# Reading a minibinder interface on a Microcystis PEP-CTERM protein

The target is a PEP-CTERM protein-sorting domain-containing protein from Microcystis: MKTSSTIKRLSLIASGVALSTCVLAVDRANAQPILLDFEGLLDNEQILNFYDGGSGGNLGISFGDGAQAFISESAGGTGNFINEPSPDTTAFFLSSSGTNFLMNVTAGVTTGFFFFFSANATNPPTPVKVYDGLNGTGNLLATINLPNNAFDGCDPGINNTFCNWDPIGVSFLGTAKSVDFSAVANQIAFDNITLGRDTPCIDAADCRQVPEPTSVIGLLAISALGAGSVLQRKLLK

The starting minibinder has 81 residues: MPTITLDPRDPEDREKLEEFFDSLEKQGRADEFYRHLARGRVRAAAAMQREFYGARVKFSKKLARRIYYFLKIVRWEEARQ

The predicted pose of the binder on its target:
């Protein structure tokens, strides 16, 4: 406590002026993490402004006309998928739906971009690109290369093309304003897109939680660095 | 014997689930637990947890799906480090 807590308090006081400035900027520019689970969209519905003043809320997130929702066949839709993280609706980027495969985040998002995916591509890797400008402009902040996984570990009797879902994504510095899915069109289903956090959300309730040092995300970092966190405190004393 | 529910949205329950999963990884039984969760074998999954916690573990299919995707995130995070 004494030296380590004093150092932390002094760092927080000095960083407190800078952190107060950053916190004010973050609080005004960035809300809690955002999860897009596509629930409430109809089968074959273009996403467009569903999250930009539509039924999905006013989150400042829009999708190009190539982004379309599907409801699973087991739920009465036409989507050839099963086992999706948030039943029963997922998103696809399809050239039959349109020609614009961008997601725009008007106010921007920091920290990370993650999602669950099921991919059946013929030519991996299949990049998803994150930019700091709208409409795929500005600097490239990150590239996410997607492996094929659509049938990994699925029962042999399943007829659905998209039956396995895995998390993927990236943390980044700066502010992301668009994500380009053009390279993955027609090959990949998406669900549970997480924006503004350094790990995927399990669901909407998880996404609203503020991570603690003992949270899953903190435990994942602590599990990978578990002895390191204890050793760091020990070494600082 | 008390009956417990472990929900990965609760930080304390996350810690317990991680400890259990780490134990399964060391035993080479993590994939067995995954298969039970993925196939909706909630009683078999609960039996493996009961063996570890020494308590009856209540499971629903909804909770099993939540645990399944939580553990996929755990594994993915470990793999990218």
């Amino acid at each position: 406590m004494k030296t380590s807590s004093t150092i932390k308090r002094l760092s927080l006081i000095a960083s407190g002026v800078a952190l107060s400035t950053c916190v004010l900027a973050v609080d005004r520019a960035n809300a809690q993490p955002i999860l897009l689970d596509f629930e409430g969209l109809l089968d074959n519905e273009q996403i467009l402004n569903f999250y930009d003043g539509g039924s999905g809320g006013n989150l400042g997130i829009s999708f190009g006309d190539g982004a379309q929702a599907f409801i699973s066949e087991s739920a009465g839709g036409t989507g050839n998928f099963i086992n999706e993280p948030s039943p029963d609706t997922t998103a696809f980027f399809l050239s039959s739906s349109g020609t614009n495969f961008l997601m725009n985040v008007t106010a921007g998002v920091t920290t990370g971009f993650f999602f669950f995916f099921s991919a059946n591509a013929t030519n991996p890797p299949t990049p998803v690109k994150v930019y700091d400008g709208l409409n795929g402009t500005g600097n490239l902040l990150a590239t996410i290369n997607l492996p094929n996984n659509a049938f990994d570990g699925c029962d042999p009797g399943i007829n659905n093309t998209f039956c396995n879902w895995d998390p993927i994504g990236v943390s980044f510095l700066g502010t992301a304003k668009s994500v380009d899915f053009s390279a993955v069109a027609n090959q990949i289903a998406f669900d549970n897109i997480t924006l503004g956090r350094d790990t995927p959300c399990i669901d909407a309730a998880d996404c609203r939680q503020v991570p603690e040092p003992t949270s899953v995300i903190g435990l994942l970092a602590i599990s990978a660095l578990g002895a390191g966190s204890v050793l760091q405190r020990k070494l600082l004393k | 014997m008390p009956t417990i529910t472990l929900d990965p949205r609760d930080p304390e329950d996350r810690e317990k689930l991680e400890e259990f999963f780490d134990s399964l990884e060391k035993q080479g039984r993590a994939d067995e637990f995954y298969r039970h969760l993925a196939r909706g074998r909630v009683r078999a999954a609960a039996a493996m947890q009961r063996e570890f916690y020494g308590a009856r573990v209540k499971f629903s299919k909804k909770l099993a799906r939540r645990i399944y995707y939580f553990l996929k995130i755990v594994r993915w995070e470990e793999a990218r480090q």

The site centers on a hydrophobic patch formed by target Phe114, Phe116, Pro167, Pro200 and Ile202, with acidic residues around it. Binder helix 4 lies across this patch, while helix 2 reaches target Asp155.

All structures and binding outcomes here are computational estimates, and none has been measured. Mutations are always in the binder, and each mutant is built on and compared with the working design, meaning the best one so far.

## Helix 4 and a position on helix 1

The first mutant is p.Phe70Val + p.Trp76Asn. Binder Phe70 rests on target Ile202, and Trp76 covers target Phe114, Pro167, Ile168, Gly169 and Pro200. This variant is predicted to bind far less avidly than the working design and is dropped. It cannot be placed reliably on the target. Losing the broad indole surface is a plausible cause, but the two mutations are not separated.

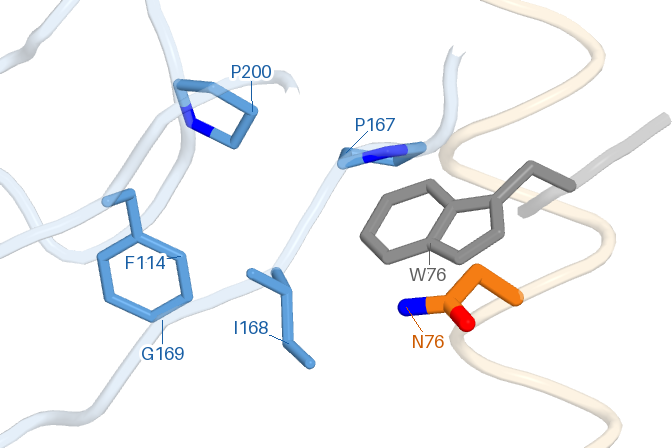
The p.Trp76Asn site, with the old side chain gray, the new one orange, and target residues including Phe114, Pro167 and Pro200 blue. Each close-up shows one of several predicted models, with close polar atoms joined by dashes; the text follows the consensus of the predictions, so the two can differ.

In p.Glu77His, the outgoing glutamate lies against target Thr199 and Leu220. The mutation seems unfavorable to modelled binding, so Glu77 stays. No dependable bound arrangement emerges, which leaves the reason open.

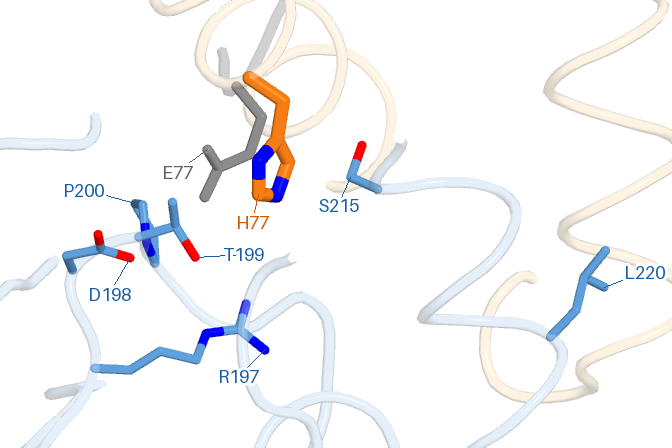
The p.Glu77His site beside target Asp198, Thr199 and Leu220.

The mutation p.Glu18Arg reverses a charge on helix 1, where the glutamate has no lasting target contact. Carrying it, the binder is expected to attach about as firmly, and it is not kept. The binder shifts, but arginine finds no steady partner either, which may explain the indifference.

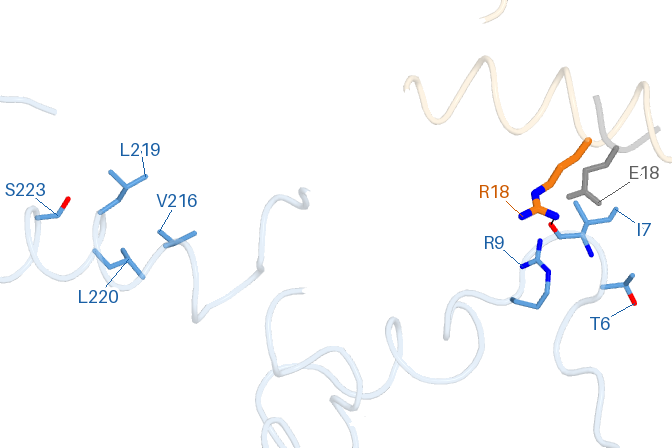
The p.Glu18Arg site with target Val216, Leu219 and Leu220.

Next, p.Tyr69Leu replaces a tyrosine that hydrogen-bonds to the backbone of target Asn83 and touches target Pro85, Phe116 and Trp165. Predicted affinity rises, and this becomes the working design. The binder resettles with Leu69 against target Pro85, Phe116 and Ile202. A smaller aliphatic side chain apparently suits this nonpolar spot well enough to outweigh the lost hydrogen bond.

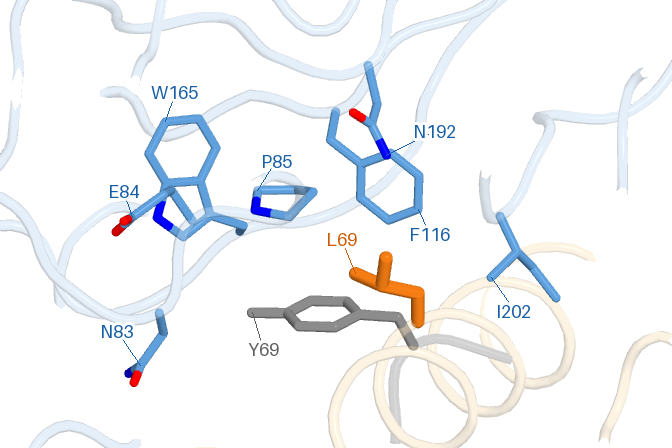
The p.Tyr69Leu site among target Asn83, Pro85, Phe116, Trp165 and Ile202.

The pair p.Ile73Ala + p.Trp76Tyr alters neighbors on one helical face. Ile73 contacts target Phe116, Pro167 and Pro200, and Trp76 contacts target Phe114, Pro167, Ile168 and Pro200. The calculation suggests essentially unchanged binding, so neither is adopted. Ala73 only grazes target Pro167 and Ile202, while Tyr76 keeps most of tryptophan's partners and hydrogen-bonds to the backbone of target Gly169. The binder also moves, bringing its Arg80 onto target Phe114, so gains may be offsetting losses.

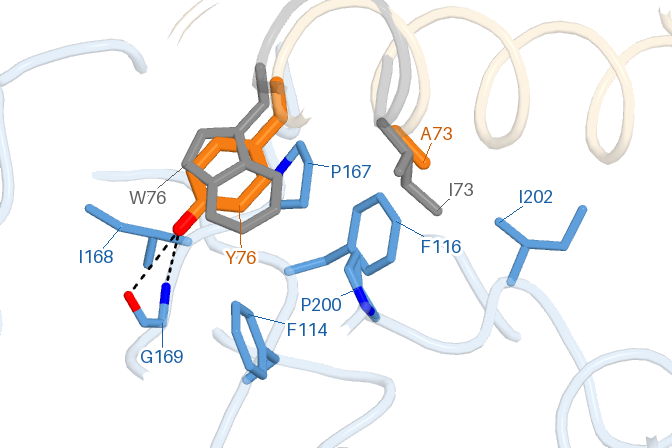
The p.Ile73Ala + p.Trp76Tyr sites over target Phe114, Phe116, Pro167 and Gly169.

With p.Phe70Trp, the ring lying on target Ile202 grows larger. The variant is predicted to bind about as well as the working design, which keeps Phe70. Despite a shift in pose, tryptophan meets only that same isoleucine, so its extra surface probably goes unused.

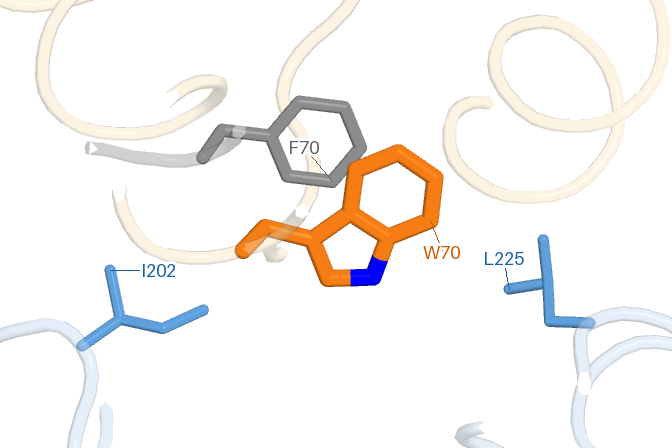
The p.Phe70Trp site with target Ile202 and Leu225.

## Helices 1, 2 and 4 at the rim

The mutant p.Lys16Leu + p.Arg65Lys changes Lys16, which has no steady partner, and Arg65, which hydrogen-bonds to the backbone of target Glu84 and leans on target Pro87. Together they appear favorable to computed binding, and both are carried forward.

In the shifted pose, Leu16 meets target Val230 and Leu231, and binder Pro2, Ile4 and Thr5 engage the same target helix at Lys234 and Leu235. Lys65 hydrogen-bonds to the backbones of target Asn83 and Glu84 and touches target Pro85. The added hydrophobic surface could be responsible, but neither mutation can be credited alone.

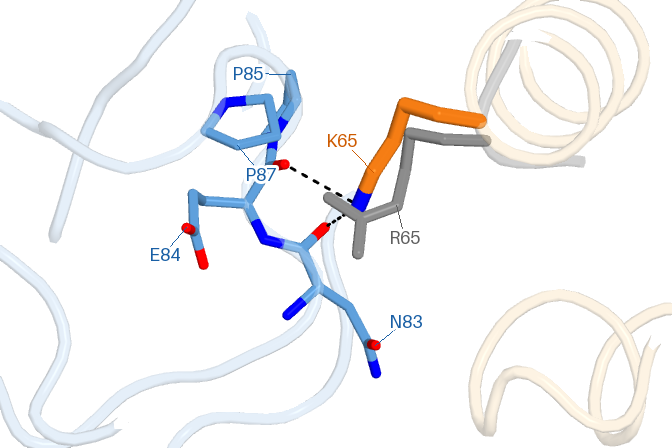
The p.Arg65Lys site near target Asn83, Glu84, Pro85 and Pro87, with the old binder laid onto the new pose.

On helix 2, p.Arg39Ala removes a salt bridge to target Asp155 and hydrogen bonds to the backbones of target Gly153 and Cys154. The binder is expected to attach more firmly, and Ala39 joins the working design. Alanine hardly reaches target Asp155, but binder Arg35 now settles against it. Perhaps the two arginines were crowding one loop; a modelled salt bridge need not be a net benefit.

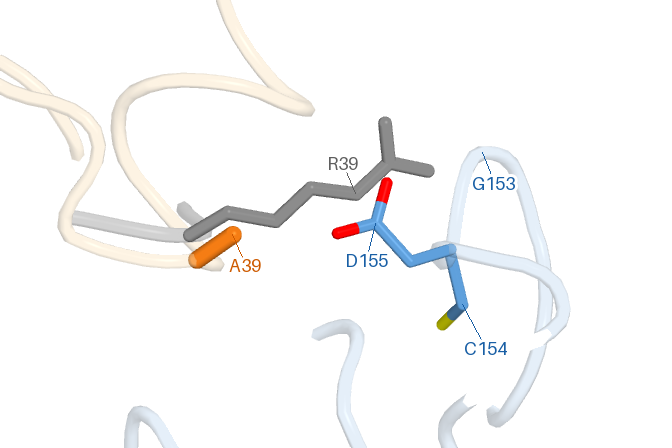
The p.Arg39Ala site beside target Gly153, Cys154 and Asp155.

## The central patch and the target's Asp155 loop

The mutation p.Ile73Tyr replaces an isoleucine seated among target Phe116, Pro167, Pro200 and Ile202. Predicted affinity sinks far below that of the working design, so Ile73 stays. Tyrosine keeps target Pro200 and Ile202 but loses the two strand residues, suggesting that its long ring cannot fit the same hollow.

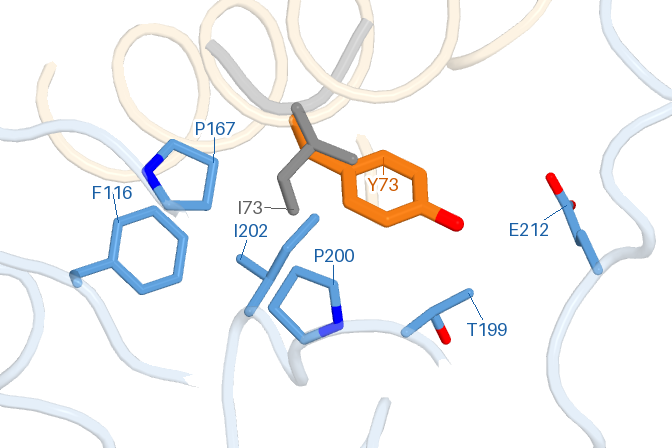
The p.Ile73Tyr site among target Phe116, Pro167, Pro200 and Ile202.

In p.Arg35Tyr, the original arginine hydrogen-bonds to the backbone of target Gly153 and lies along target Cys154 and Asp155. Modelling suggests poorer binding, and the mutant is set aside. Tyrosine holds on to target Gly153 alone, and binder Trp76 loses target Pro200. A flexible, positive side chain probably suits this acidic loop better.

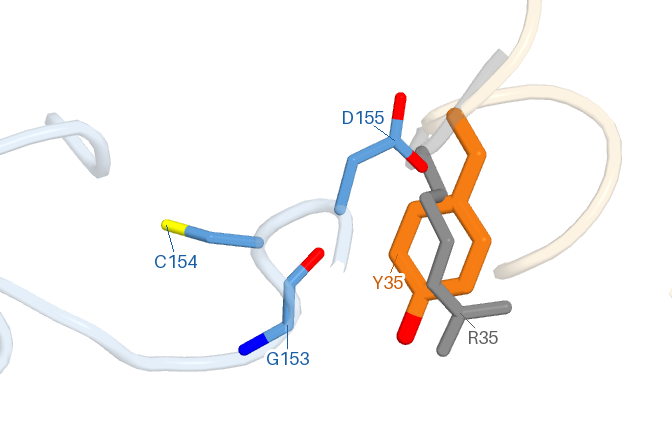
The p.Arg35Tyr site beside target Gly153, Cys154 and Asp155.

With p.Ile73Leu, an isomer replaces the residue touching target Phe116, Pro167, Pro200 and Ile202. This variant is predicted to bind less avidly and is not kept. Leucine has the same partners, but binder Arg35 slips off target Asp155, and binder Lys65 loses its hydrogen bond to target Asn83. The different branching may alter how the binder seats.

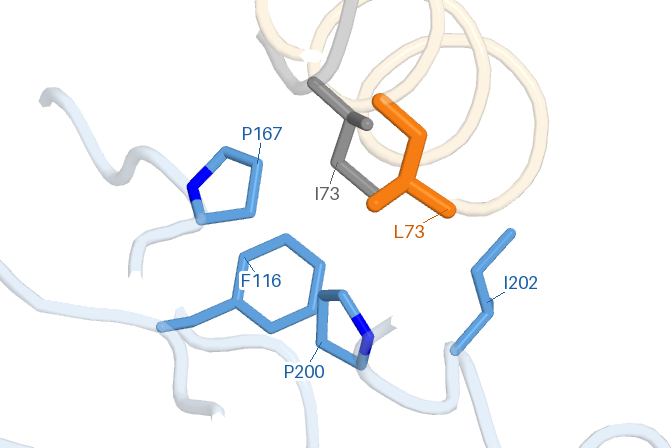
The p.Ile73Leu site among target Phe116, Pro167, Pro200 and Ile202.

The pair p.Glu15Arg + p.Phe70Asp changes a glutamate that brushes target Gly226 and Val230 and the phenylalanine on target Ile202. The combination seems unfavorable to predicted binding and is discarded. Arg15 makes no lasting contact, while Asp70 remains against target Ile202. A carboxylate on a nonpolar surface is a likely cost, although its effect is not isolated.

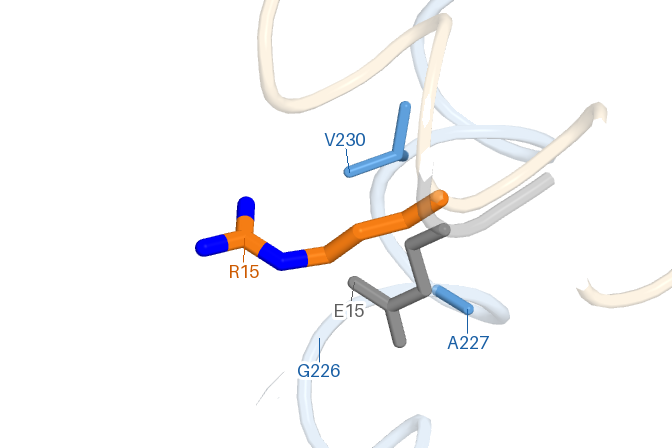
The p.Glu15Arg site near target Gly226, Ala227 and Val230.

## Outlying positions and the pocket by target Pro85

The mutation p.Tyr34Leu affects a helix 2 residue with no steady target contact. Carrying it, the binder is expected to attach more firmly, and it enters the working design. Leucine makes no steady contact either, so the interface does not explain the gain; an effect on the binder's own packing is possible.

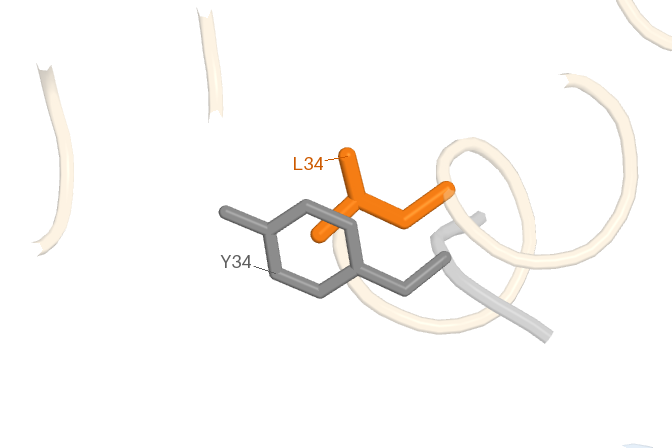
The p.Tyr34Leu site, with no target residue close enough to draw.

In p.Leu69Ile, the leucine being replaced touches target Pro85, Phe116 and Ile202. Predicted affinity stays about level, and Leu69 remains. Isoleucine meets the same residues, so this pocket apparently tolerates different branching.

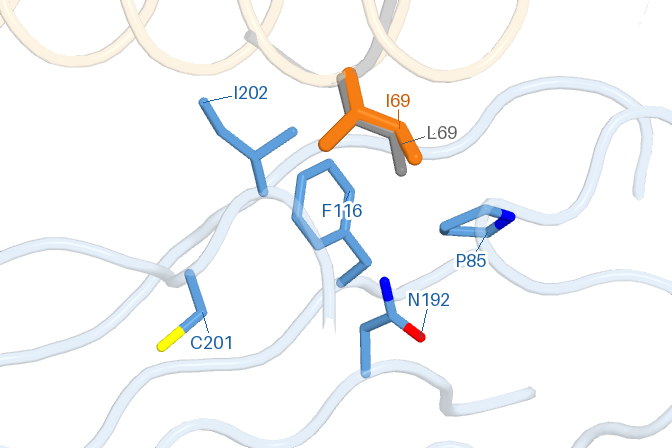
The p.Leu69Ile site among target Pro85, Phe116 and Ile202.

The mutation p.Leu69Val shortens that same leucine. The calculation suggests much the same binding, and the working design stands. Valine still reaches target Pro85, Phe116 and Ile202, so aliphatic character may matter more here than exact length.

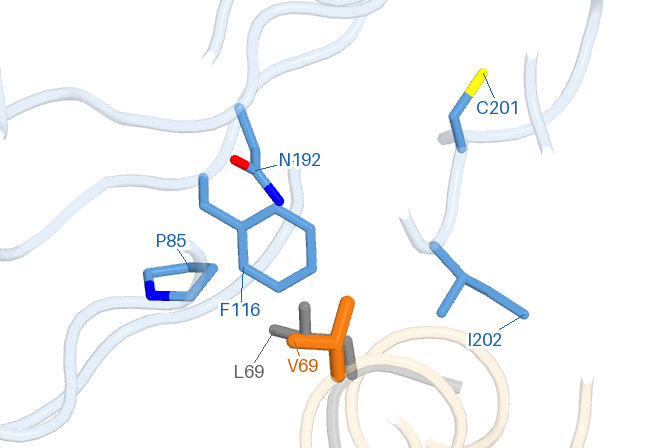
The p.Leu69Val site among target Pro85, Phe116 and Ile202.

On helix 1, p.Ser23Glu adds a charge where serine has no regular target partner. The variant is predicted to bind about as well and is not adopted. Glutamate also stays clear of the target, which presumably explains the result.

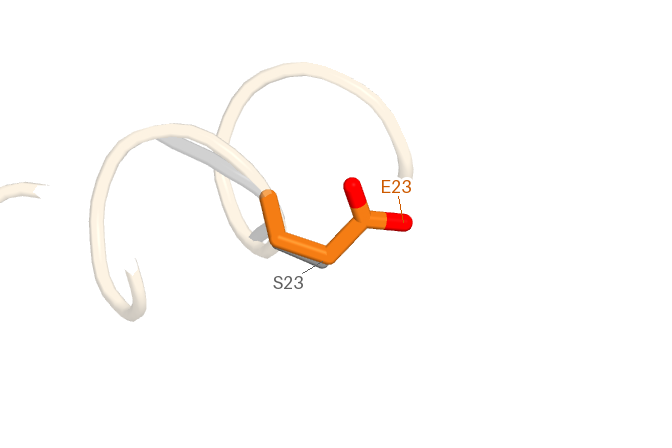
The p.Ser23Glu site, with no target residue near enough to show.

The mutant p.Glu18Arg + p.Leu69Tyr changes the unengaged Glu18 and the leucine against target Pro85, Phe116 and Ile202. The pair appears unfavorable to computed binding and is dropped. Arg18 finds no partner. Tyr69 regains its hydrogen bond to target Asn83 but misses target Ile202, and binder Arg35 loses a salt bridge to target Asp155. The earlier single mutants at these positions point to tyrosine as the likelier cause.

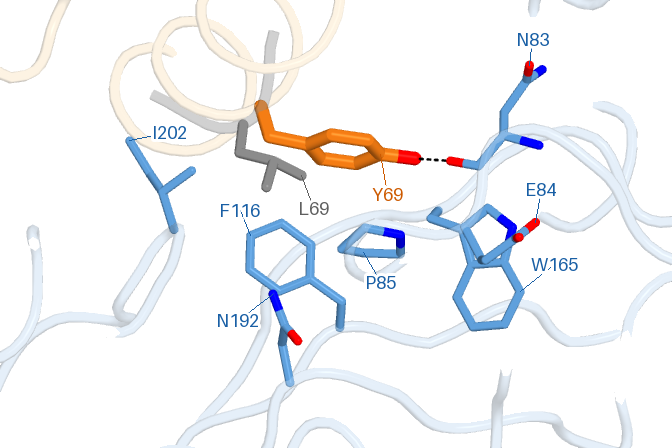
The p.Leu69Tyr site among target Asn83, Pro85, Phe116, Trp165 and Ile202.

## The whole interface

The best design carries p.Lys16Leu + p.Tyr34Leu + p.Arg39Ala + p.Arg65Lys + p.Tyr69Leu. It is predicted to bind far better than the start, with a confidently modelled interface.

Its sequence is: MPTITLDPRDPEDRELLEEFFDSLEKQGRADEFLRHLAAGRVRAAAAMQREFYGARVKFSKKLAKRIYLFLKIVRWEEARQ

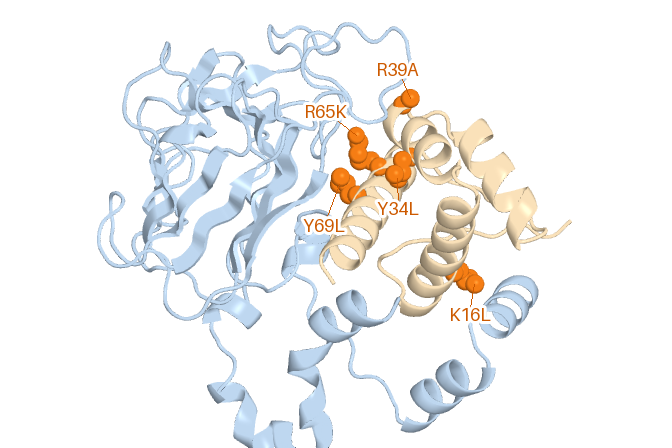
The final complex, with the target pale blue, the binder pale orange, and side chains that differ from the start as orange spheres.

The predictions favor a hydrophobic face on binder helix 4: Leu, Ile or Val at 69, an aromatic ring at 70, isoleucine at 73 and a large aromatic at 76. Beside that face, binder Lys65 hydrogen-bonds to the target backbone, while binder Arg66 and Lys72 pair with target Asp203 and Asp166.

On helix 2, they favor Arg35 facing target Asp155, a small residue at 39 and, for unclear reasons, leucine at 34. Binder Leu16, tested only together with Lys65, extends the interface to target Val230 and Leu231. The charge changes at binder positions 18 and 23 offer little.

The models argue against tyrosine at binder positions 35, 69 and especially 73, leucine at 73, and histidine at 77. They also disfavor replacing the rings at 70 and 76 with small or polar side chains, though that evidence comes only from double mutants.